Designing a nanobody against a muconolactone isomerase domain protein

The target is a muconolactone isomerase domain-containing protein from a Saprospiraceae bacterium.

Target sequence: MSENGGNIRYMVEFTIPDDFTQEMAESIPAQRNKVETYFYNGKLLSYTLAADRSKLWAIFVCHSEAELINLIEKLPMTKYLDYNYNQILFHEMITKFPSFSLN

Starting nanobody, numbered sequentially rather than by an antibody scheme: QVQLVETGGGLVQPGGSLKLSCAASGSIANFILLGWYRQAPGKQRELVATMFLGKPINSEDSVKGRFTISRDNAKNTVYLQMNSLKPEDTAVYYCNAQGLTSSYGSYWGQGTQVTVSS

All structures and effects here come from comparing computed models of the complex, and none has been measured.

1. What happens with Leu33Pro and Leu100Phe in the binder? Leu33, in CDR1, rests on the target's Ala25 and Ile28, and Leu100, in CDR3, on its Tyr47 and Leu56. Result: the pair is predicted to weaken binding greatly, and no reliable pose emerges. Proline may distort the backbone, or the rigid phenyl ring may fit poorly where leucine sat.

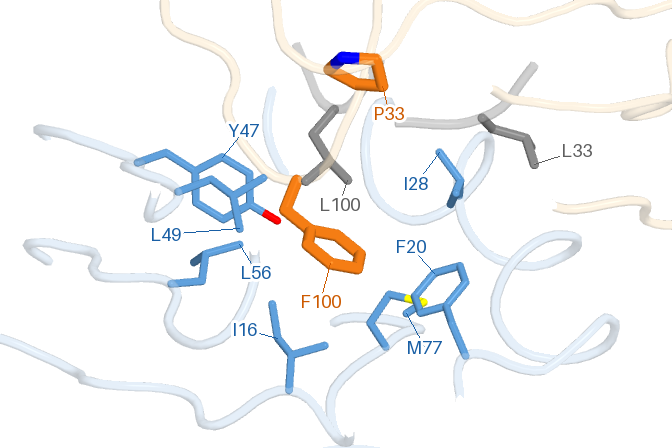
Leu33Pro and Leu100Phe near target Ile28, Tyr47 and Leu56, with old side chains gray, new ones orange and target residues blue. Dashes in these pictures mark polar contacts in a single prediction; only those that persist from model to model count as bonds in the text.

2. How do Thr50Phe and Gly99Val fare? Thr50, in CDR2, grazes target Gln22, while Gly99, in CDR3, makes a backbone hydrogen bond to target Arg32. Result: predicted binding weakens sharply, with no dependable pose. Both add bulk, and a branched valine may not allow the backbone shape that glycine adopts.

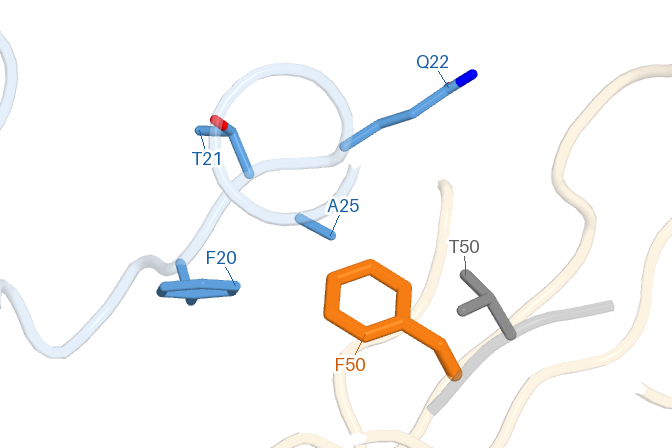
Thr50Phe beside target Gln22 and Ala25.

3. What do Ile32Gln and Thr101Lys do? Ile32, in CDR1, lies against target Ile28, and Thr101, in CDR3, against target Tyr47. Result: they are predicted to weaken binding severely, leaving the pose uncertain. Putting an amide and a charge against largely nonpolar side chains plausibly costs packing.

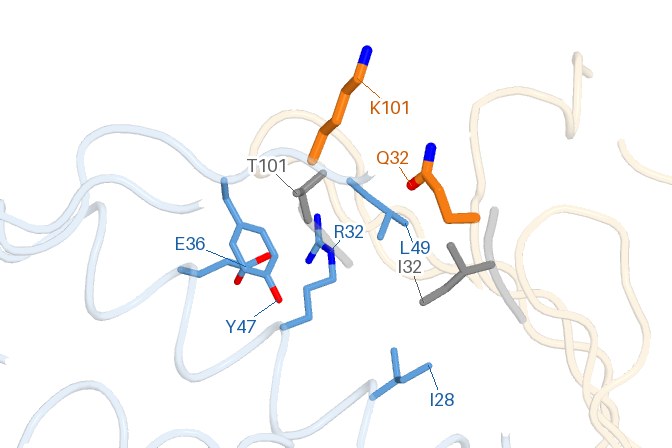
Ile32Gln and Thr101Lys near target Ile28, Arg32 and Tyr47.

4. What about Phe52Leu with Asn58Ser, both in CDR2? Phe52 covers the target's Phe20, Met24, Ala25 and Ile28, and Asn58 meets its Gln22. Result: predicted binding is about the same, so the starting design remains the running best. Leu52 no longer reaches Ile28, but Ser58 and Thr50 hydrogen-bond to Gln22, and binder Lys55 to the backbone of target Asp18. These bonds may offset the lost packing.

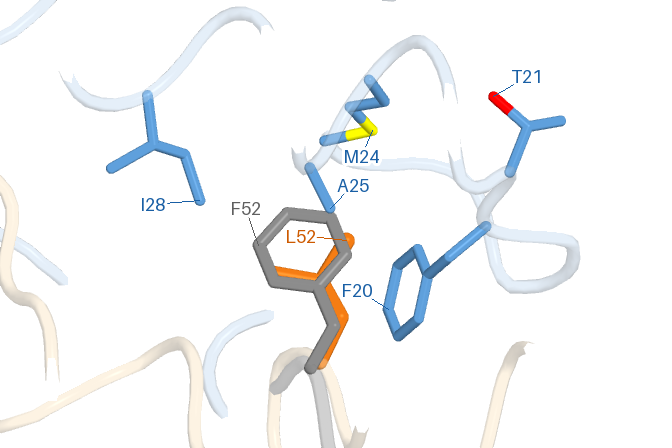
Phe52Leu among target Phe20, Met24, Ala25 and Ile28.

5. How does Thr50Phe behave alongside Leu53Phe? Thr50 only brushes target Gln22, while Leu53, also in CDR2, contacts target Phe20 and Arg53. Result: predicted binding hardly changes, and neither is kept. Phe50 lies on Gln22 and Ala25, Phe53 adds target Ile16, Leu49 and Met77, and Lys55 again bonds to Asp18. However, binder Leu33 loses Ala25 and Asn58 loses Gln22, perhaps cancelling the gains. Since Phe50 is tolerated here, Val99 becomes the likelier problem in design 2.

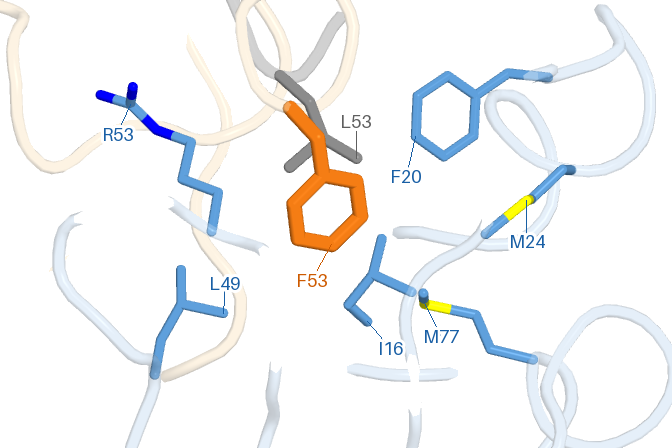
Leu53Phe among target Ile16, Phe20, Leu49, Arg53 and Met77.

6. What follows from Ile57Leu and Tyr104Leu? Ile57, in CDR2, leans on target Phe20, and Tyr104, in CDR3, skims target Arg32. Result: binding is predicted to stay roughly level, and the running best stands. Leu57 touches both Phe20 and Gln22, while binder Asn58 loses Gln22 and Leu104 makes no lasting contact. This looks like an even trade.

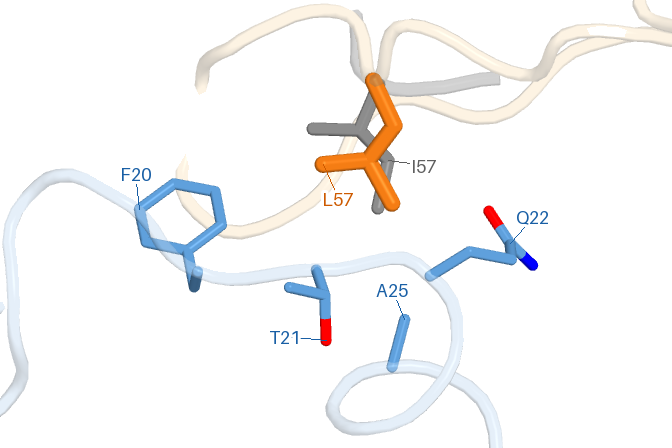
Ile57Leu near target Phe20 and Gln22.

7. How does the interface respond to Ile32Phe and Phe52Trp? Both original residues touch target Ile28, and Phe52 also spans Phe20, Met24 and Ala25. Result: a large weakening of binding is predicted, without a trustworthy pose. Enlarging two side chains that share a partner may overcrowd the patch.

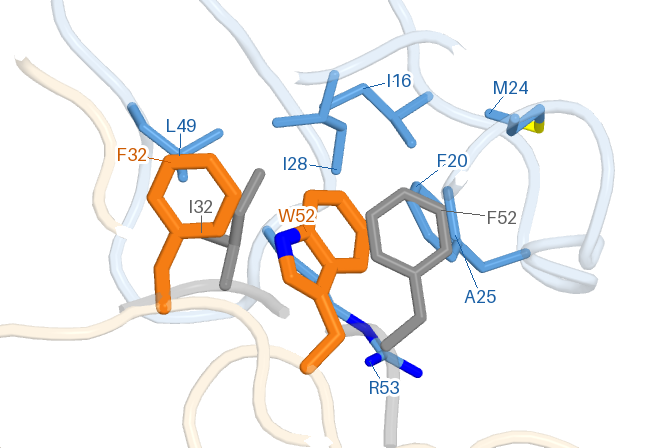
Ile32Phe and Phe52Trp around target Phe20, Met24 and Ile28.

8. What if Ile57Leu comes with Ser106Glu? Ile57 sits on target Phe20, and Ser106, in CDR3, lies just within reach of target Arg32. Result: this pair is predicted to strengthen binding and becomes the running best. Leu57 again takes over the Gln22 contact from binder Asn58. Glu106 only grazes Arg32, though their opposite charges may attract. Comparison with design 6 suggests that either Glu106 helps or Leu104 masked a benefit of Leu57.

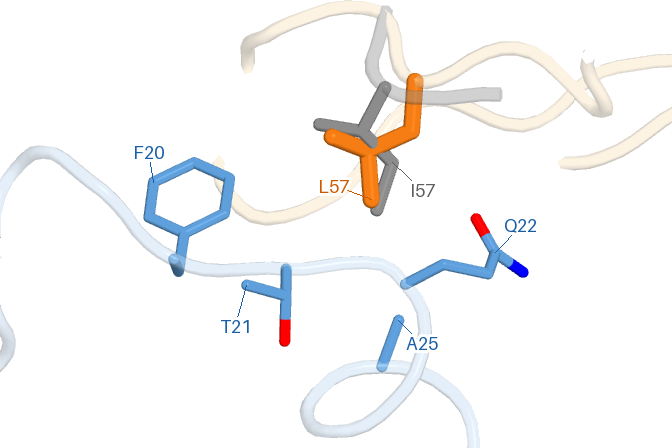
Ile57Leu with target Phe20, Thr21, Gln22 and Ala25.

9. What comes of Ala29Gln and Leu33Phe in CDR1? The Ala29 backbone hydrogen-bonds to target Arg53, and Leu33 contacts target Ala25 and Ile28. Result: predicted binding strengthens, and both are carried forward. The new residues keep the same partners, while binder Leu53 gains target Ile16 and Thr101 slips off target Tyr47. Phenylalanine may cover the nonpolar helix face more fully, but its share cannot be separated from that of Gln29.

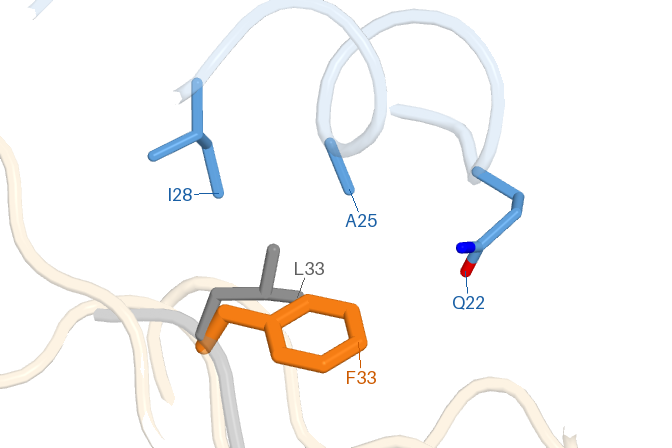
Leu33Phe near target Gln22, Ala25 and Ile28.

10. What do Ser102Thr and Tyr104Arg change in CDR3? Ser102 hydrogen-bonds to target Glu36 through both backbone and side chain, while Tyr104 lightly touches target Arg32. Result: binding is predicted to weaken greatly, and the complex has no settled pose. Threonine's branch may crowd the loop, or Arg104 may be repelled by Arg32.

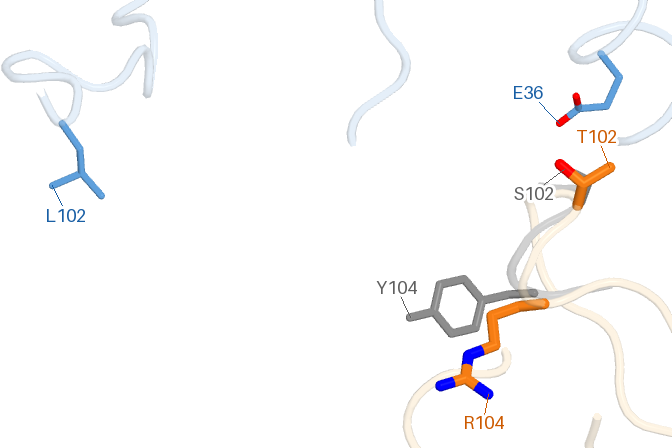
Ser102Thr and Tyr104Arg with target Glu36 and Leu102.

11. How do Asn58Lys and Ser102Ala compare with the running best? Asn58 now has no stable target partner, and Ser102 still holds its bonds to target Glu36. Result: the pair is predicted to strengthen binding and is adopted. Ala102 keeps the backbone bond and packing against Glu36, so the serine hydroxyl appears dispensable. Lys58 finds no lasting partner, and the contacts do not explain the gain.

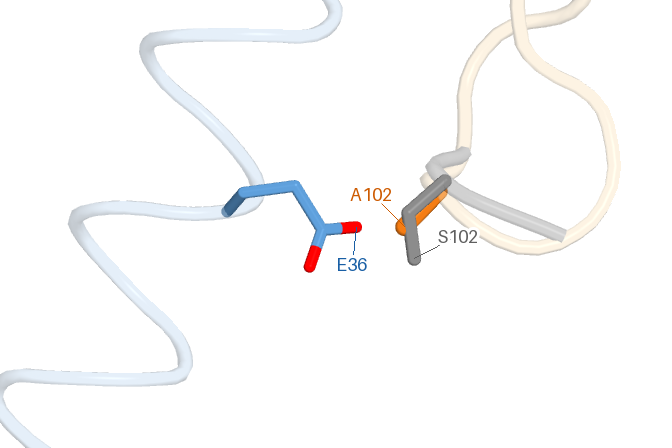
Ser102Ala beside target Glu36.

12. What is the effect of Thr101Ile and Ser103Arg in CDR3? Thr101 is again modelled against target Tyr47, while Ser103 has no steady contact. Result: stronger binding is predicted, and both join the running best. Ile101 stays on Tyr47, where a fully nonpolar side chain plausibly suits the ring better. Arg103 makes no persistent contact, although a longer-range charge effect is possible.

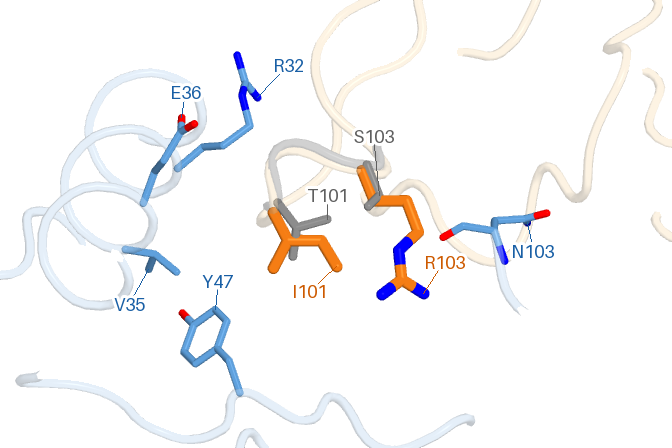
Thr101Ile and Ser103Arg near target Val35, Glu36 and Tyr47.

13. What happens with Leu57Val and Gln98Glu? Leu57 contacts the target's Phe20 and Gln22, and Gln98, in CDR3, brushes its Ile28, Pro29 and Arg32. Result: they are predicted to weaken binding substantially. Glu98 forms a salt bridge with Arg32, but the shorter Val57 scarcely reaches Phe20. Binder Lys55 also loses Phe20, and Leu100 trades target Gln31 for Leu49. Lost packing, or the cost of stripping water from the new charge, may outweigh the bridge.

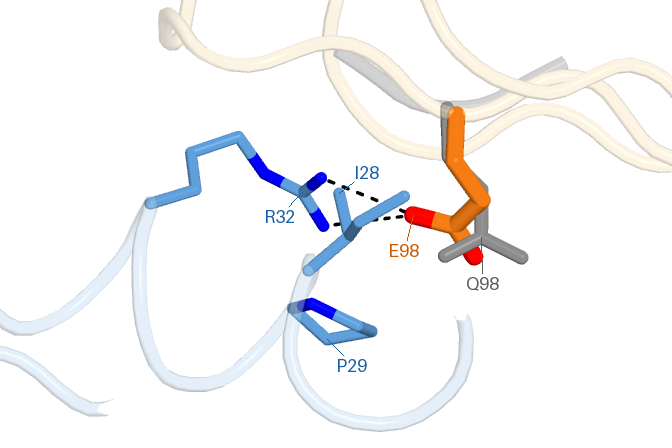
Gln98Glu near target Ile28, Pro29 and Arg32.

14. How do Gly99Leu and Gly105Ser affect CDR3? The Gly99 backbone bonds to target Arg32, which Gly105 just grazes. Result: predicted binding becomes far weaker, with no credible pose. As in design 2, position 99 may lack room for a bulky side chain, though losing the flexibility of Gly105 could also matter.

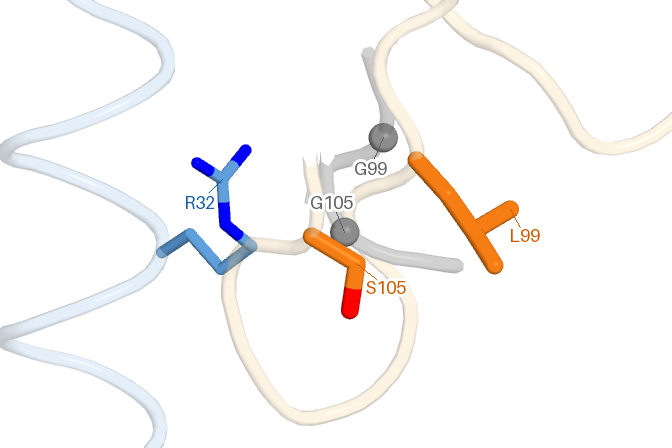
Gly99Leu and Gly105Ser near target Arg32, with the variant laid onto the earlier design's pose.

15. What about Ala102Thr with Tyr104Lys? In the running best, Ala102 only lightly touches the target's Arg32 and Glu36, and Tyr104 its Arg32 and Asn103. Result: the two are predicted to weaken binding sharply, and the pose is unresolved. Like design 10, this combines threonine at 102 with a positive charge at 104, so crowding and repulsion remain entangled.

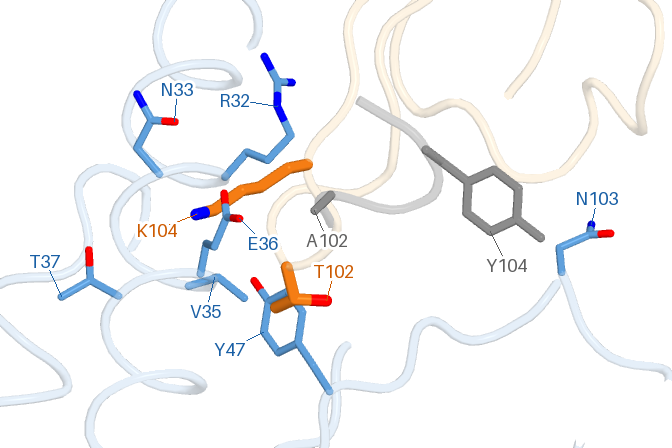
Ala102Thr and Tyr104Lys near target Arg32, Glu36 and Asn103, with the variant laid onto the earlier design's pose.

16. What do Leu53Asp and Leu100Phe bring? Leu53 nestles against target Ile16, Phe20 and Arg53, and Leu100 against target Gln31, Tyr47 and Leu56. Result: a severe weakening of binding is predicted, without a reliable pose. Aspartate could pair with Arg53 but would put a charge beside two hydrophobic residues. Phe100, also present in design 1, is suspect too.

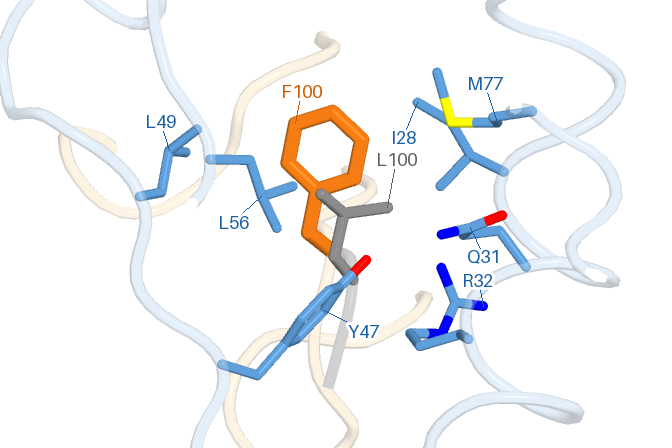
Leu100Phe among target Gln31, Tyr47, Leu49 and Leu56.

17. How do Thr50Ile and Tyr104Asp fare? Thr50 brushes target Gln22, and Tyr104 brushes target Arg32 and Asn103. Result: predicted binding weakens greatly, and the pose shifts. Ile50 settles on Gln22, Asp104 finds no partner, and binder Phe52 gains target Ile16, Leu49 and Arg53. Meanwhile, in CDR1, Gln29 loses its bond to Arg53, Ile32 leaves Ile28 and Phe33 leaves Ala25. That disengagement probably matters, whichever substitution causes it.

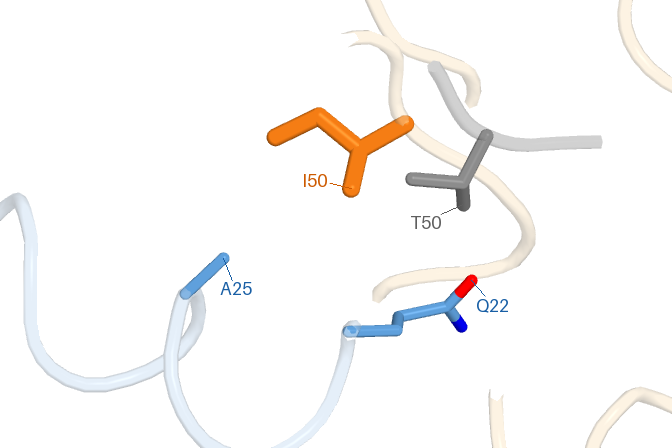
Thr50Ile near target Gln22 and Ala25.

18. What follows from Leu100Gln and Gly105Arg? Leu100 lies against target Gln31, Tyr47 and Leu56, and Gly105 skims target Arg32. Result: binding is predicted to weaken drastically, and no firm pose is found. Glutamine would bring a polar group into a mostly hydrophobic site, while Arg105 would add bulk and like charge near Arg32.

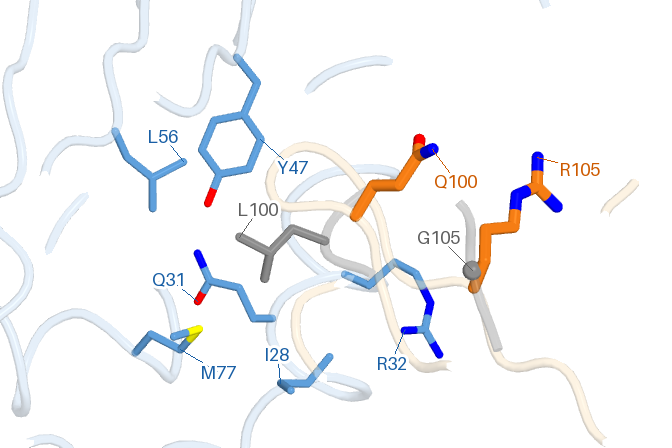
Leu100Gln and Gly105Arg near target Arg32, Tyr47 and Leu56, with the variant laid onto the earlier design's pose.

19. What do Gln29Leu and Gly99Ser do? Both original residues make backbone hydrogen bonds, Gln29 to target Arg53 and Gly99 to target Arg32. Result: they are predicted to weaken binding, though less than the other pairs that replace Gly99. Ser99 keeps its bond, perhaps because it is small, and binder Thr50 now rests on target Gln22. Leu29 loses its bond and hardly touches Arg53, which may account for the decline.

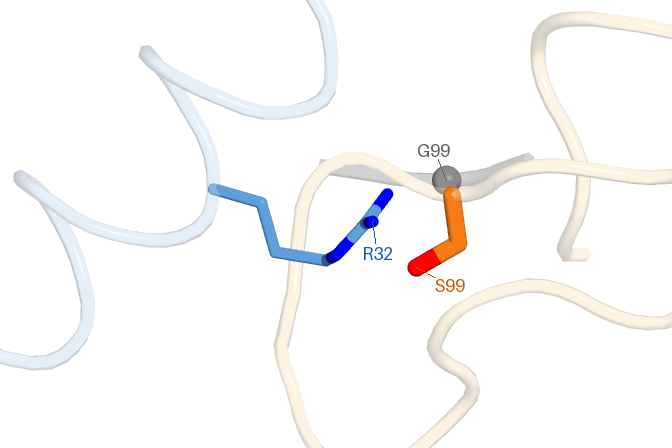
Gly99Ser beside target Arg32.

The best overall is design 12, which carries Ala29Gln, Leu33Phe, Ile57Leu, Asn58Lys, Thr101Ile, Ser102Ala, Ser103Arg and Ser106Glu. Its interface is modelled with confidence, and it is predicted to bind far more strongly than the starting nanobody.

Final sequence: QVQLVETGGGLVQPGGSLKLSCAASGSIQNFIFLGWYRQAPGKQRELVATMFLGKPLKSEDSVKGRFTISRDNAKNTVYLQMNSLKPEDTAVYYCNAQGLIARYGEYWGQGTQVTVSS

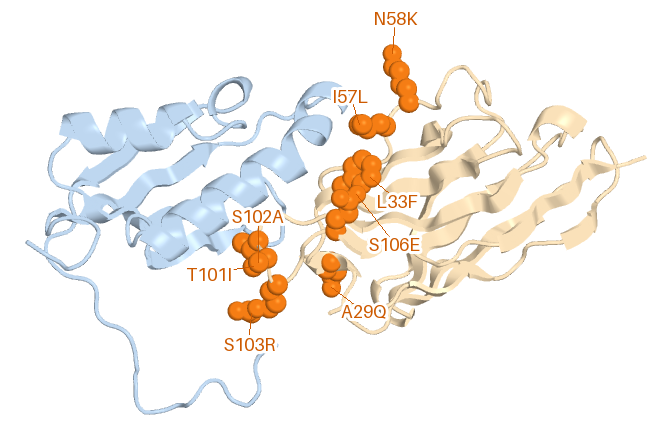
The final complex, with the target pale blue, the binder pale orange and side chains that differ from the start as orange spheres.

What does this target want from a binder? Because substitutions came in pairs, preferences at single positions are inferences. The predictions favor hydrophobic cover over two patches. On the target surface formed by Ile16, Phe20, Met24, Ala25 and Ile28, they favor binder Ile32, Phe33, Phe52, Leu53 and Leu57, with leucine at 52 and phenylalanine at 53 tolerated. Around target Tyr47 and Leu56, they favor aliphatic side chains, Leu100 and Ile101.

They also favor keeping two backbone hydrogen bonds, from binder Gln29 to target Arg53 and from binder Gly99 to target Arg32, along with a small residue at binder position 102 and glycine at 105. The changes to avoid, on these predictions, are strongly polar or charged residues in either patch, proline at 33, enlarging 32 and 52 together, shortening 57, bulk at 99, phenylalanine at 100, threonine at 102 and either charge at 104. An added contact, even a salt bridge, brings no predicted gain in these designs when established packing is lost with it.